Target, a DUF4176 domain-containing protein from Bacillales: MNEQFQSRSIDKGNDLLPIGTVLKIDGVEPFIMIYGRKQNQVDGDGKMWDYVGCPYPQGHLSTNTNLFFQHEDIAEVVFKGFETEGELAFRKELDRLLATKDV

Starting nanobody (VHH), numbered sequentially along the chain: EVQLVESGGGLVQPGGSLRLSCAASGRTSSINVMAWYRQAPGKGRELVAGITVVGIKIYADSVKGRFTISRDNAKNTLYLQMNSLRPEDTAVYYCVAATRTVSVSSWYREDFYDYWGQGTLVTVSS

Computed backbone of the complex, before any changes:
């Protein structure tokens, strides 16, 4: 008996995607799930990344499962994460914090 | 430190197959990423494929569908299975490794990789 989640192409848009979004990055295997947003790599060059993801379906197991990427790197959204009023409100707060830090 | 030793290069006809290996030794527990780079005569180095210790993979467009990267964590060995080889695949192939966490762009930066092997020559010719 197959349980099949129907996959469909979803426009990624210009807004930050919600936690739990599953996506494709061109040339990268497997699917990547977003579990963090607007993160700096501690051991990196201080660059702000729109997303940190992990392999799907393996999930986040350790720092080794991290993949940092920008919104523009996303080739296809396979499943858009759950959006509540809380998610939308938090997205606005992230935008506000970035506006102050960019200065 | 980490040492990387490539093997499996050689002469092969177009359409043929070849499997490259890279044995990693030394402080291998610090390695997060391994990859294959190549340098054709008179050209710069380019990423071929990369893999993290947890199996996230990337392939250059030019090799997608023909090459498969894999890693045997127990043996600390990186592999590149090259099928449907073409003359433009002729190059010195380098095994490379990095200790830092990947980003989408970091795969393509030569300065991201801390360790480089000596290279193994692959020649695809009639």
């Amino acid at each position: 008996m197959n349980e099949q989640f129907q996959s469909r192409s979803i426009d990624k848009g210009n807004d930050l995607l919600p936690i739990g979004t599953v996506l494709k990055i061109d040339g990268v295997e497997p699917f990547i799930m977003i579990y963090g947003r607007k993160q700096n790599q501690v051991d990196g060059d201080g660059k702000m990344w729109d997303y940190v993801g992990c392999p799907y379906p393996q999930g986040h197991l350790s720092t080794n499962t991290n993949l940092f990427f920008q919104h523009e790197d996303i080739a296809e959204v396979v499943f858009k994460g759950f959006e509540t009023e809380g998610e939308l409100a938090f997205r606005k707060e992230l935008d506000r914090l970035l506006a102050t830090k960019d200065v | 430190e980490v040492q990387l030793v490539e093997s499996g290069g050689g002469l092969v006809q177009p359409g043929g197959s070849l499997r490259l290996s890279c044995a990693a030794s030394g402080r291998t527990s610090s390695i997060n990423v391994m990859a294959w780079y190549r340098q054709a005569p008179g050209k710069g180095r380019e990423l071929v494929a990369g893999i993290t210790v947890v199996g996230i993979k990337i392939y250059a467009d030019s090799v997608k569908g023909r090459f498969t990267i894999s890693r045997d964590n127990a043996k600390n060995t990186l592999y590149l299975q090259m099928n449907s080889l073409r003359p433009e695949d002729t190059a010195v192939y380098y095994c490379v490794a990095a200790t830092r966490t990947v980003s989408v762009s970091s795969w393509y930066r030569e300065d991201f990789y801390d360790y480089w092997g000596q290279g193994t020559l692959v020649t695809v010719s009639s």

All structures and effects on binding described here were computed from models of the interface, and none was measured.

## Design 1: K57N

Relative to the starting nanobody, K57N was predicted to bind worse. In CDR2, binder K57 had formed a backbone-to-backbone hydrogen bond with target E29. The asparagine variant could not be placed reliably on the target, so its contacts were unknown. Losing a positive charge near the acidic E29 may have mattered, although the lysine had shown no salt bridge. The starting sequence remained the parent.

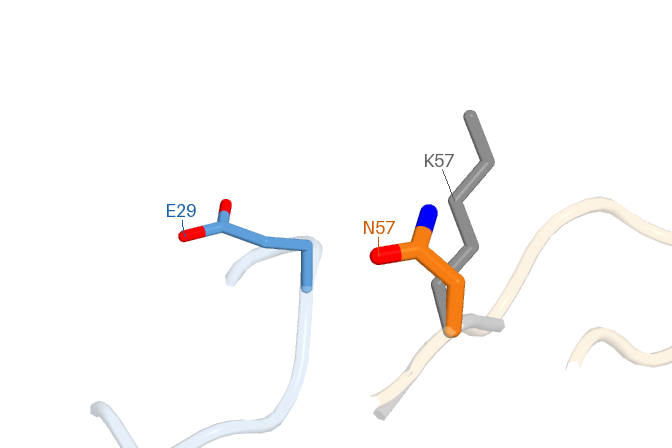
Binder change K57N, with the old side chain in gray, the new one in orange and target E29 in blue. Throughout, dashed lines are the polar contacts of just the one model drawn; some don't hold up in repeat predictions, and the text doesn't count them.

## Design 2: V102K

When introduced into CDR3, V102K had essentially no effect on predicted binding and was not kept. Lysine preserved the main-chain hydrogen bond to target F68 and packed against that residue, whereas valine had packed against target L67. Binder T101 lost its contacts with target Q41, N66 and F68, while binder I56 gained one with target P30. These gains and losses may have offset each other around an intact backbone pairing.

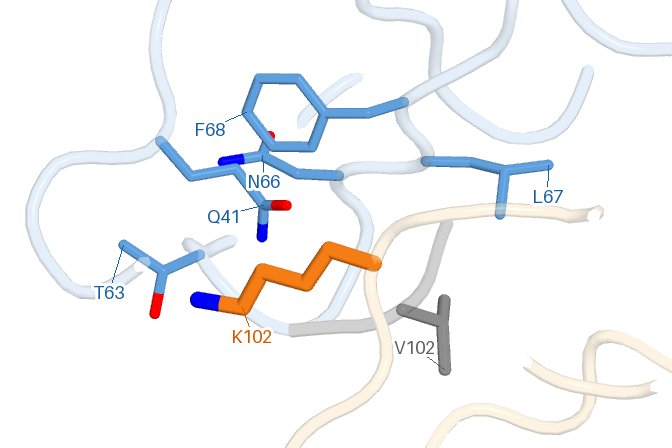
Binder change V102K with target Q41, T63, N66, L67 and F68.

## Design 3: I58K

The I58K variant's predicted affinity for the target increased. The CDR2 isoleucine had rested against target V28, whereas lysine hydrogen-bonded to the backbone of target D26 and lay against G27. A polar side chain may suit the exposed backbone of this acidic loop better than a branched hydrocarbon, although the comparison could not separate the benefit of adding lysine from that of removing isoleucine. This design became the parent.

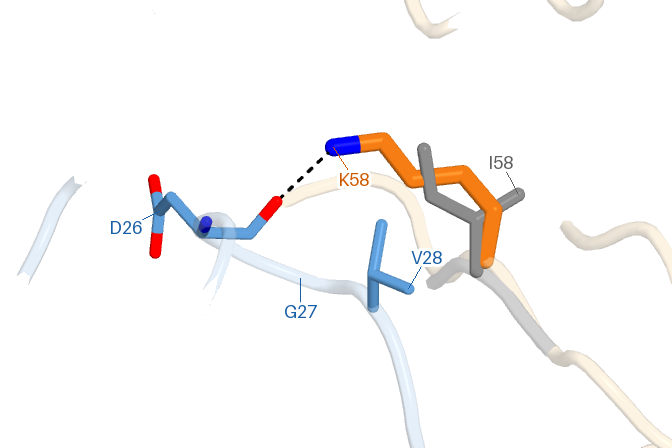
Binder change I58K beside target D26, G27 and V28.

## Design 4: K58R

Compared with the new parent, K58R was expected to bind less well. Arginine retained the positive charge but gave up the hydrogen bond to target D26 and the contact with G27, settling against V28 as isoleucine had. Charge alone therefore did not appear to account for lysine's advantage, and the broader guanidinium group may have fitted the loop less easily. K58 was retained.

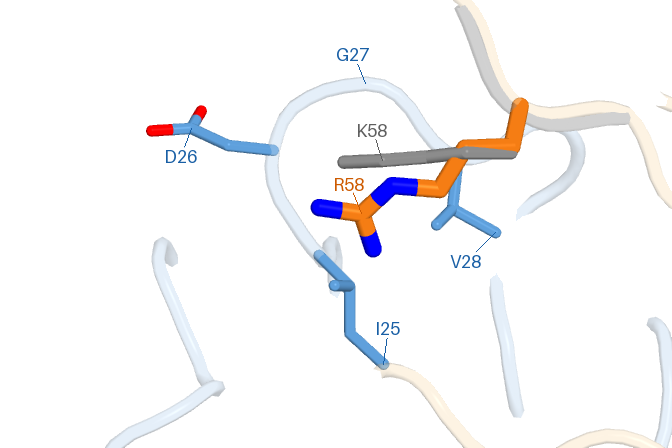
Binder change K58R with target I25, D26, G27 and V28.

## Design 5: N32L

Introducing N32L into CDR1 impaired modelled binding, and the change was dropped. Asparagine had packed against target N64, which leucine only grazed. The effect extended to CDR3, where binder T101 no longer packed against target F68 and binder V102 lost its backbone hydrogen bond to the same residue. The polar asparagine may both suit N64 and help hold the neighbouring CDR3 in position.

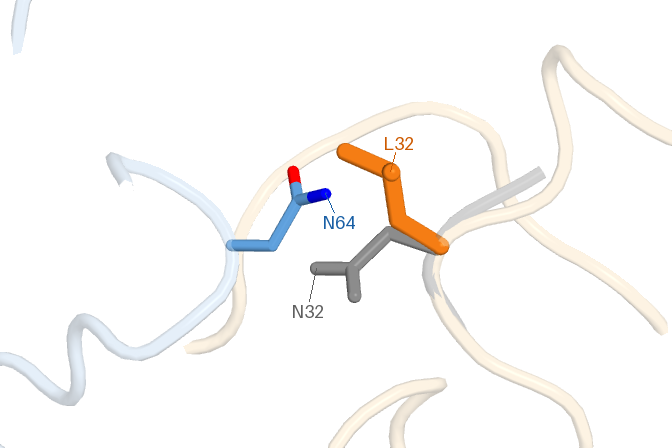
Binder change N32L next to target N64.

## Design 6: K58Q

The computed affinity of the K58Q variant decreased, leaving the parent unchanged. Glutamine is neutral and shorter than lysine. It made only marginal contact with target D26, G27 and V28 and did not reproduce the hydrogen bond to the D26 backbone. It may have placed a fairly large side chain beside the loop with little interaction in return. Binder V104 regained packing against target L67, which evidently did not compensate.

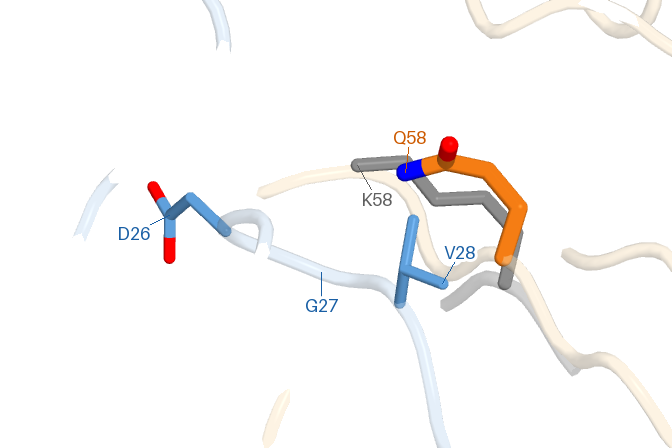
Binder change K58Q near target D26, G27 and V28.

## Design 7: R100G and W107F

Relative to the parent, the CDR3 pair R100G and W107F was predicted to bind better. Binder R100 had packed against target D43, which glycine scarcely reached, and position 107 only brushed target L67 with either aromatic ring. The added packing lay elsewhere: binder I56 and V104 met target L67, and binder K58 met target V28, although binder T101 lost contact with target N66.

Smaller side chains and a more flexible backbone may have let the loops settle against the hydrophobic surface. Neither change was tested alone, and both were carried forward.

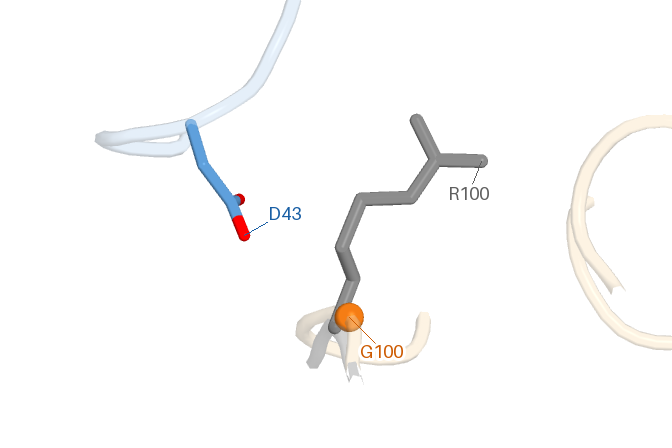
Binder change R100G beside target D43.

## Design 8: N32P and V104L

Introduced together, N32P and V104L weakened predicted binding and were not kept. In CDR1, proline largely lost the asparagine's contact with target N64. In CDR3, leucine preserved the backbone hydrogen bond to target F68 and the packing against I25 and D73, but lost L67 and F69. Leucine is as hydrophobic as valine or more so, which points to shape as the reason for that poorer packing. Either change could have caused the decline.

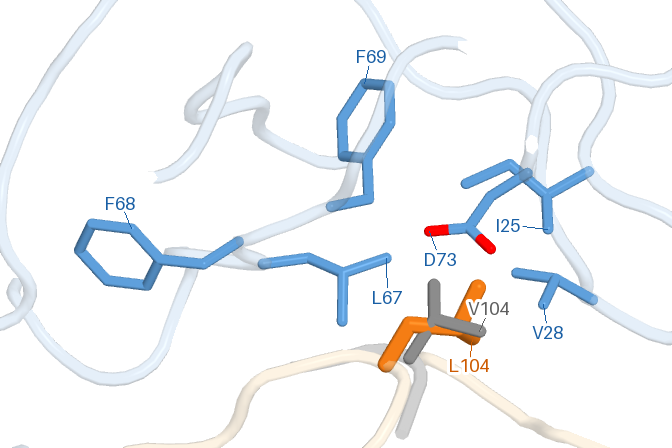
Binder change V104L among target I25, V28, L67, F68, F69 and D73.

## Design 9: S105T

The S105T variant's modelled affinity fell, so serine was retained. At this CDR3 position, both serine and threonine made only glancing contact with target W49. Threonine keeps the hydroxyl and adds a methyl branch close to the backbone, but the contacts did not explain why this was unfavorable.

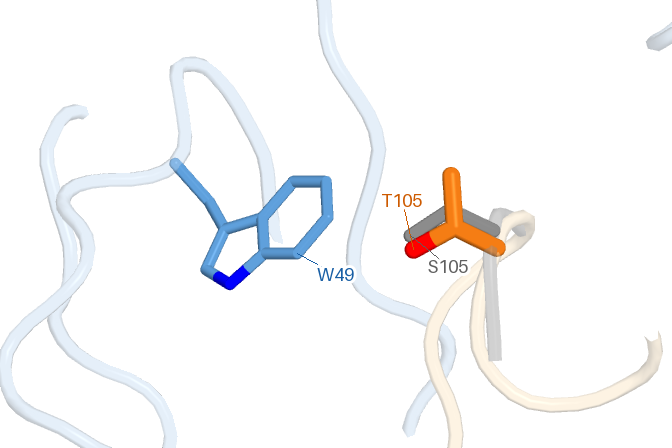
Binder change S105T near target W49.

## Design 10: I56L and V104Y

Against the parent, the design carrying I56L and V104Y was predicted to bind far worse. In CDR2, leucine stayed on target L67 but exchanged P55 for V28. In CDR3, tyrosine held the backbone bond to target F68 and the contacts with I25 and D73, and also reached V28, but lost L67 and F69. Its ring may have been too large for the space that valine occupied, though the shift at binder position 56 could also have contributed. Both changes were discarded.

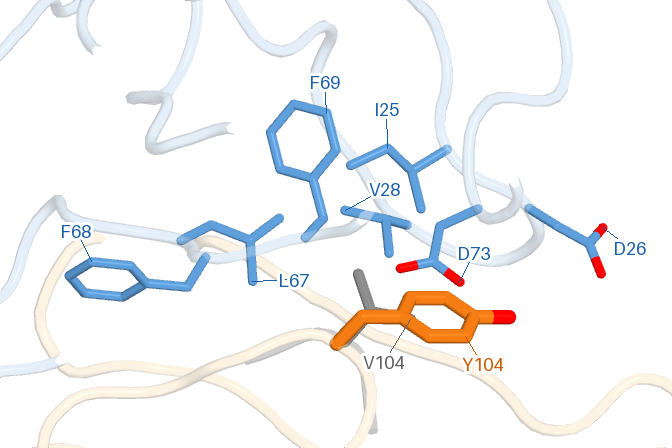
Binder change V104Y with surrounding target residues, including I25, V28, L67, F68, F69 and D73.

## Design 11: I56L and S103K

Combining I56L with S103K severely impaired predicted binding, and neither was kept. In the parent, binder I56 lay against target P55 and L67, and binder S103 in CDR3 against the aromatic target residues W49 and F68. The variant yielded no dependable model of the complex. A long, charged lysine could be hard to accommodate beside those rings, but its effect could not be separated from that of I56L, which was also present in design 10.

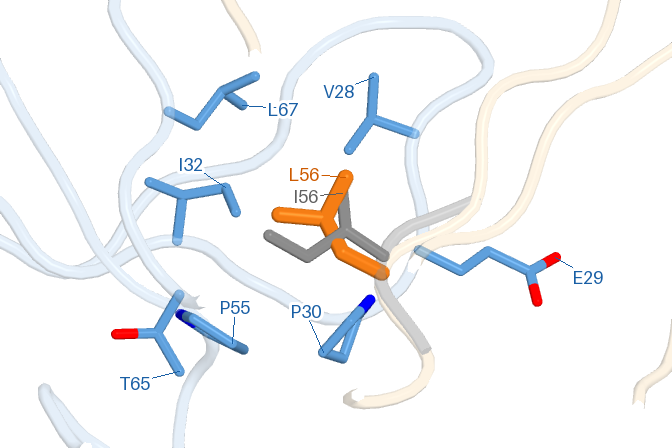
Binder change I56L with nearby target residues, including V28, P30, P55 and L67.

## Design 12: Y59E and V104A

With Y59E and V104A, computed affinity decreased, and the parent stood. Glutamate preserved the CDR2 backbone hydrogen bond to target G27 but brought a negative charge toward an already acidic loop. Alanine kept the backbone bond to target F68 and the contact with D73, yet no longer reached I25, L67 or F69. Binder I56 also lost target L67. Reduced hydrophobic packing was a plausible cause, although charge repulsion could not be excluded.

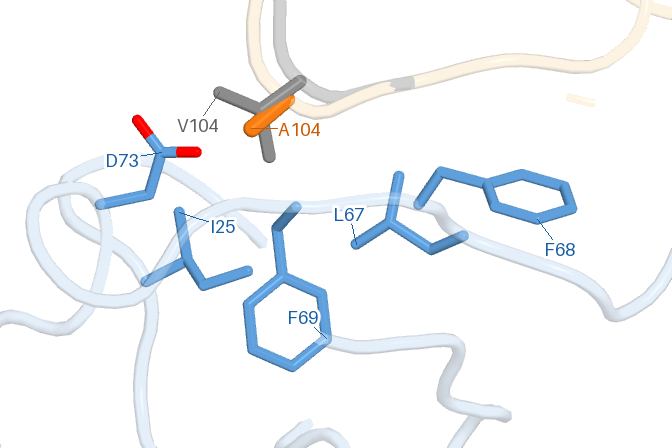
Binder change V104A with target I25, L67, F68, F69 and D73.

## Design 13: K58R and V102P

Relative to the parent, the combination of K58R and V102P was expected to bind about the same, and it was not adopted. Here arginine kept the hydrogen bond to the target D26 backbone but lost lysine's packing against G27 and V28. Proline matched valine's contacts with target L67 and F68, and binder T101 regained target N66. The result could have reflected either two neutral changes or opposing effects that cancelled.

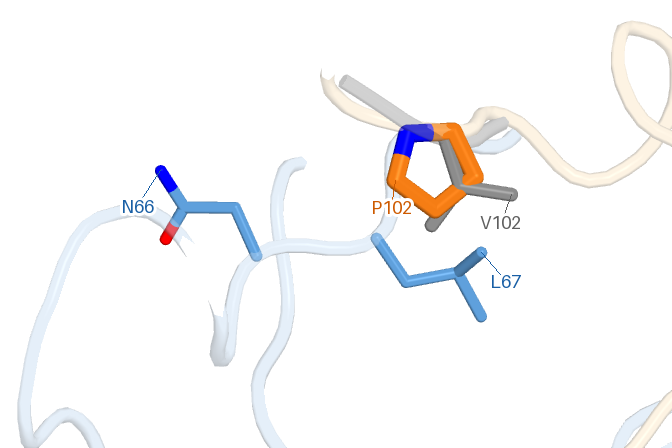
Binder change V102P beside target N66 and L67.

## Design 14: K57H

When placed in the parent, K57H sharply reduced modelled binding and was rejected. Histidine maintained the backbone hydrogen bond to target E29 and even added packing against it, so the contacts did not account for the loss. Like the asparagine of design 1, histidine is shorter than lysine and largely uncharged at neutral pH. Both results were consistent with a preference for a flexible, positive side chain near E29.

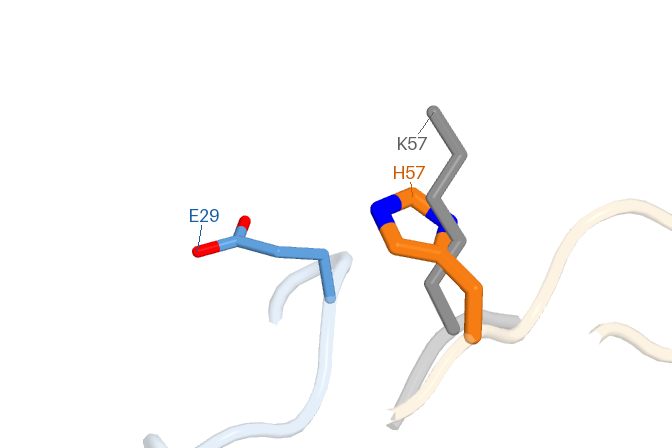
Binder change K57H next to target E29.

## Design 15: I56V

The I56V variant's predicted affinity declined. Valine, shorter than isoleucine by one carbon, still packed against target P55 but no longer against L67. Because both side chains are hydrophobic and branch at the same point, the result suggested that isoleucine's extra reach mattered for spanning these target residues. I56 stayed in the parent.

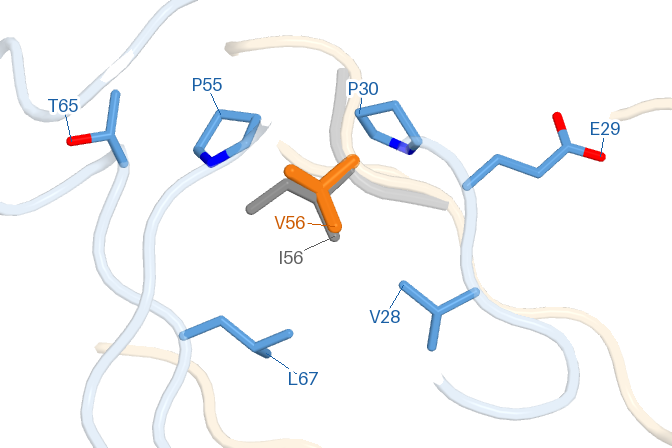
Binder change I56V among target residues including P30, P55, T65 and L67.

## Design 16: Y59K

Y59K was predicted to bind about as well as the parent and was not carried forward. Lysine made the same backbone-to-backbone hydrogen bond with target G27 as tyrosine. That bond uses no side-chain atoms, which probably explains why an aromatic ring could be exchanged for a flexible, positive group at little cost.

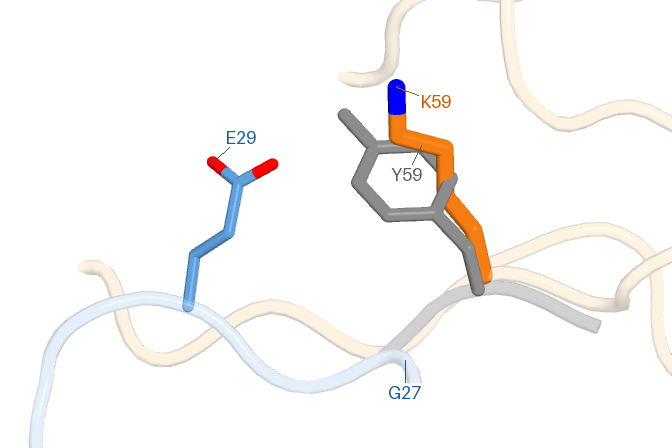
Binder change Y59K with target G27 and E29.

## Design 17: V102P

Introduced alone, V102P improved predicted binding and was incorporated into the parent. Proline preserved the packing against target L67 and the backbone hydrogen bond with F68, while binder T101 recovered its contact with target N66. Proline has no amide hydrogen to donate, but its carbonyl can still accept a hydrogen bond, and its ring may have steadied CDR3 in the bound conformation. In light of this result, K58R had probably cancelled a benefit from proline in design 13.

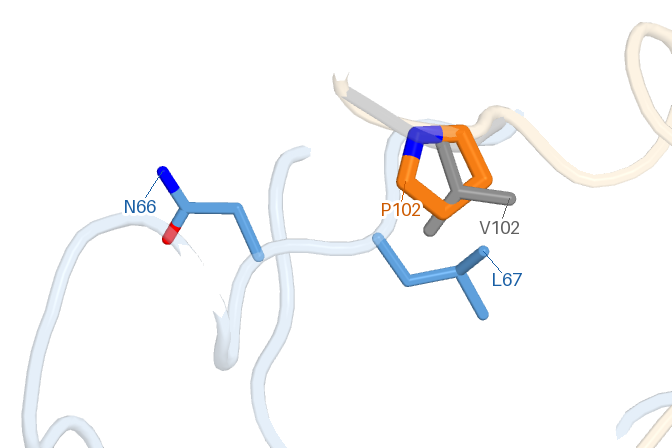
Binder change V102P with target N66 and L67.

## Design 18: K58S

The K58S variant's computed affinity was roughly maintained, and the parent kept lysine. Serine lacked the hydrogen bond to target D26 and only skimmed G27 and V28, so the contacts did not explain the tolerance. At least in this parent, that hydrogen bond appeared dispensable. A small polar residue may simply have fitted beside the loop more easily than isoleucine, arginine or glutamine had in earlier parents.

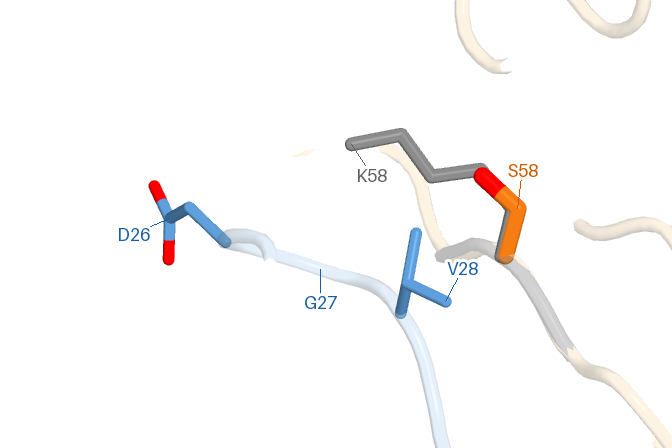
Binder change K58S beside target D26, G27 and V28.

## Final design

Design 17 was the best overall, carrying I58K, R100G, V102P and W107F. It was predicted to bind far better than the starting nanobody, and its interface was modelled with confidence.

Final sequence: EVQLVESGGGLVQPGGSLRLSCAASGRTSSINVMAWYRQAPGKGRELVAGITVVGIKKYADSVKGRFTISRDNAKNTLYLQMNSLRPEDTAVYYCVAATGTPSVSSFYREDFYDYWGQGTLVTVSS

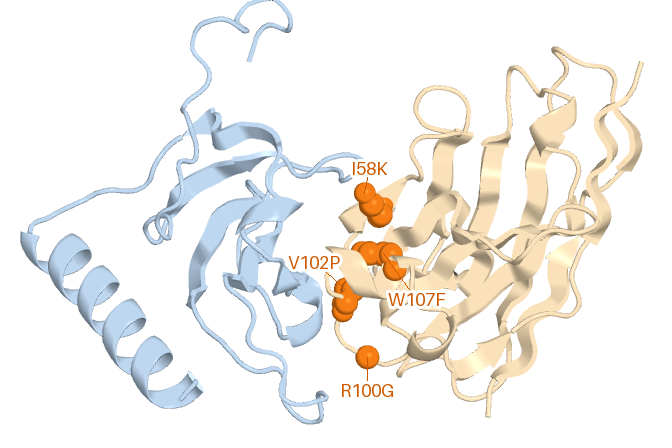
The whole final complex, with the target in pale blue, the binder in pale orange and the side chains that differ from the start as orange spheres.

## What the predictions favored

The favored interface combined backbone pairing with closely fitted hydrophobic packing. In CDR3, binder positions 102 and 104 hydrogen-bonded to the backbone of target F68, supported by binder T101 and S103. The predictions favored proline at 102 and valine at 104, which contacted target I25, L67, F69 and D73. Larger and smaller residues at 104 lost packing, although each was tested alongside another change. Binder G100 and F107 were favored as a pair.

In CDR2, binder positions 57 and 59 paired with the backbone of target E29 and G27. The predictions favored isoleucine at 56 to span target P55 and L67, lysine at 57, and lysine or serine at 58, while 59 accepted tyrosine or lysine. Binder V53 and V54 against target N64, and the salt bridge from binder K64 to target D26, were present at the start and end but were never varied.

The single changes to avoid in the binder were asparagine or histidine at 57, valine at 56, isoleucine, arginine or glutamine at 58, leucine at 32 and threonine at 105. Designs containing N32P, I56L, Y59E or S103K were also predicted to bind worse, but those changes were never isolated.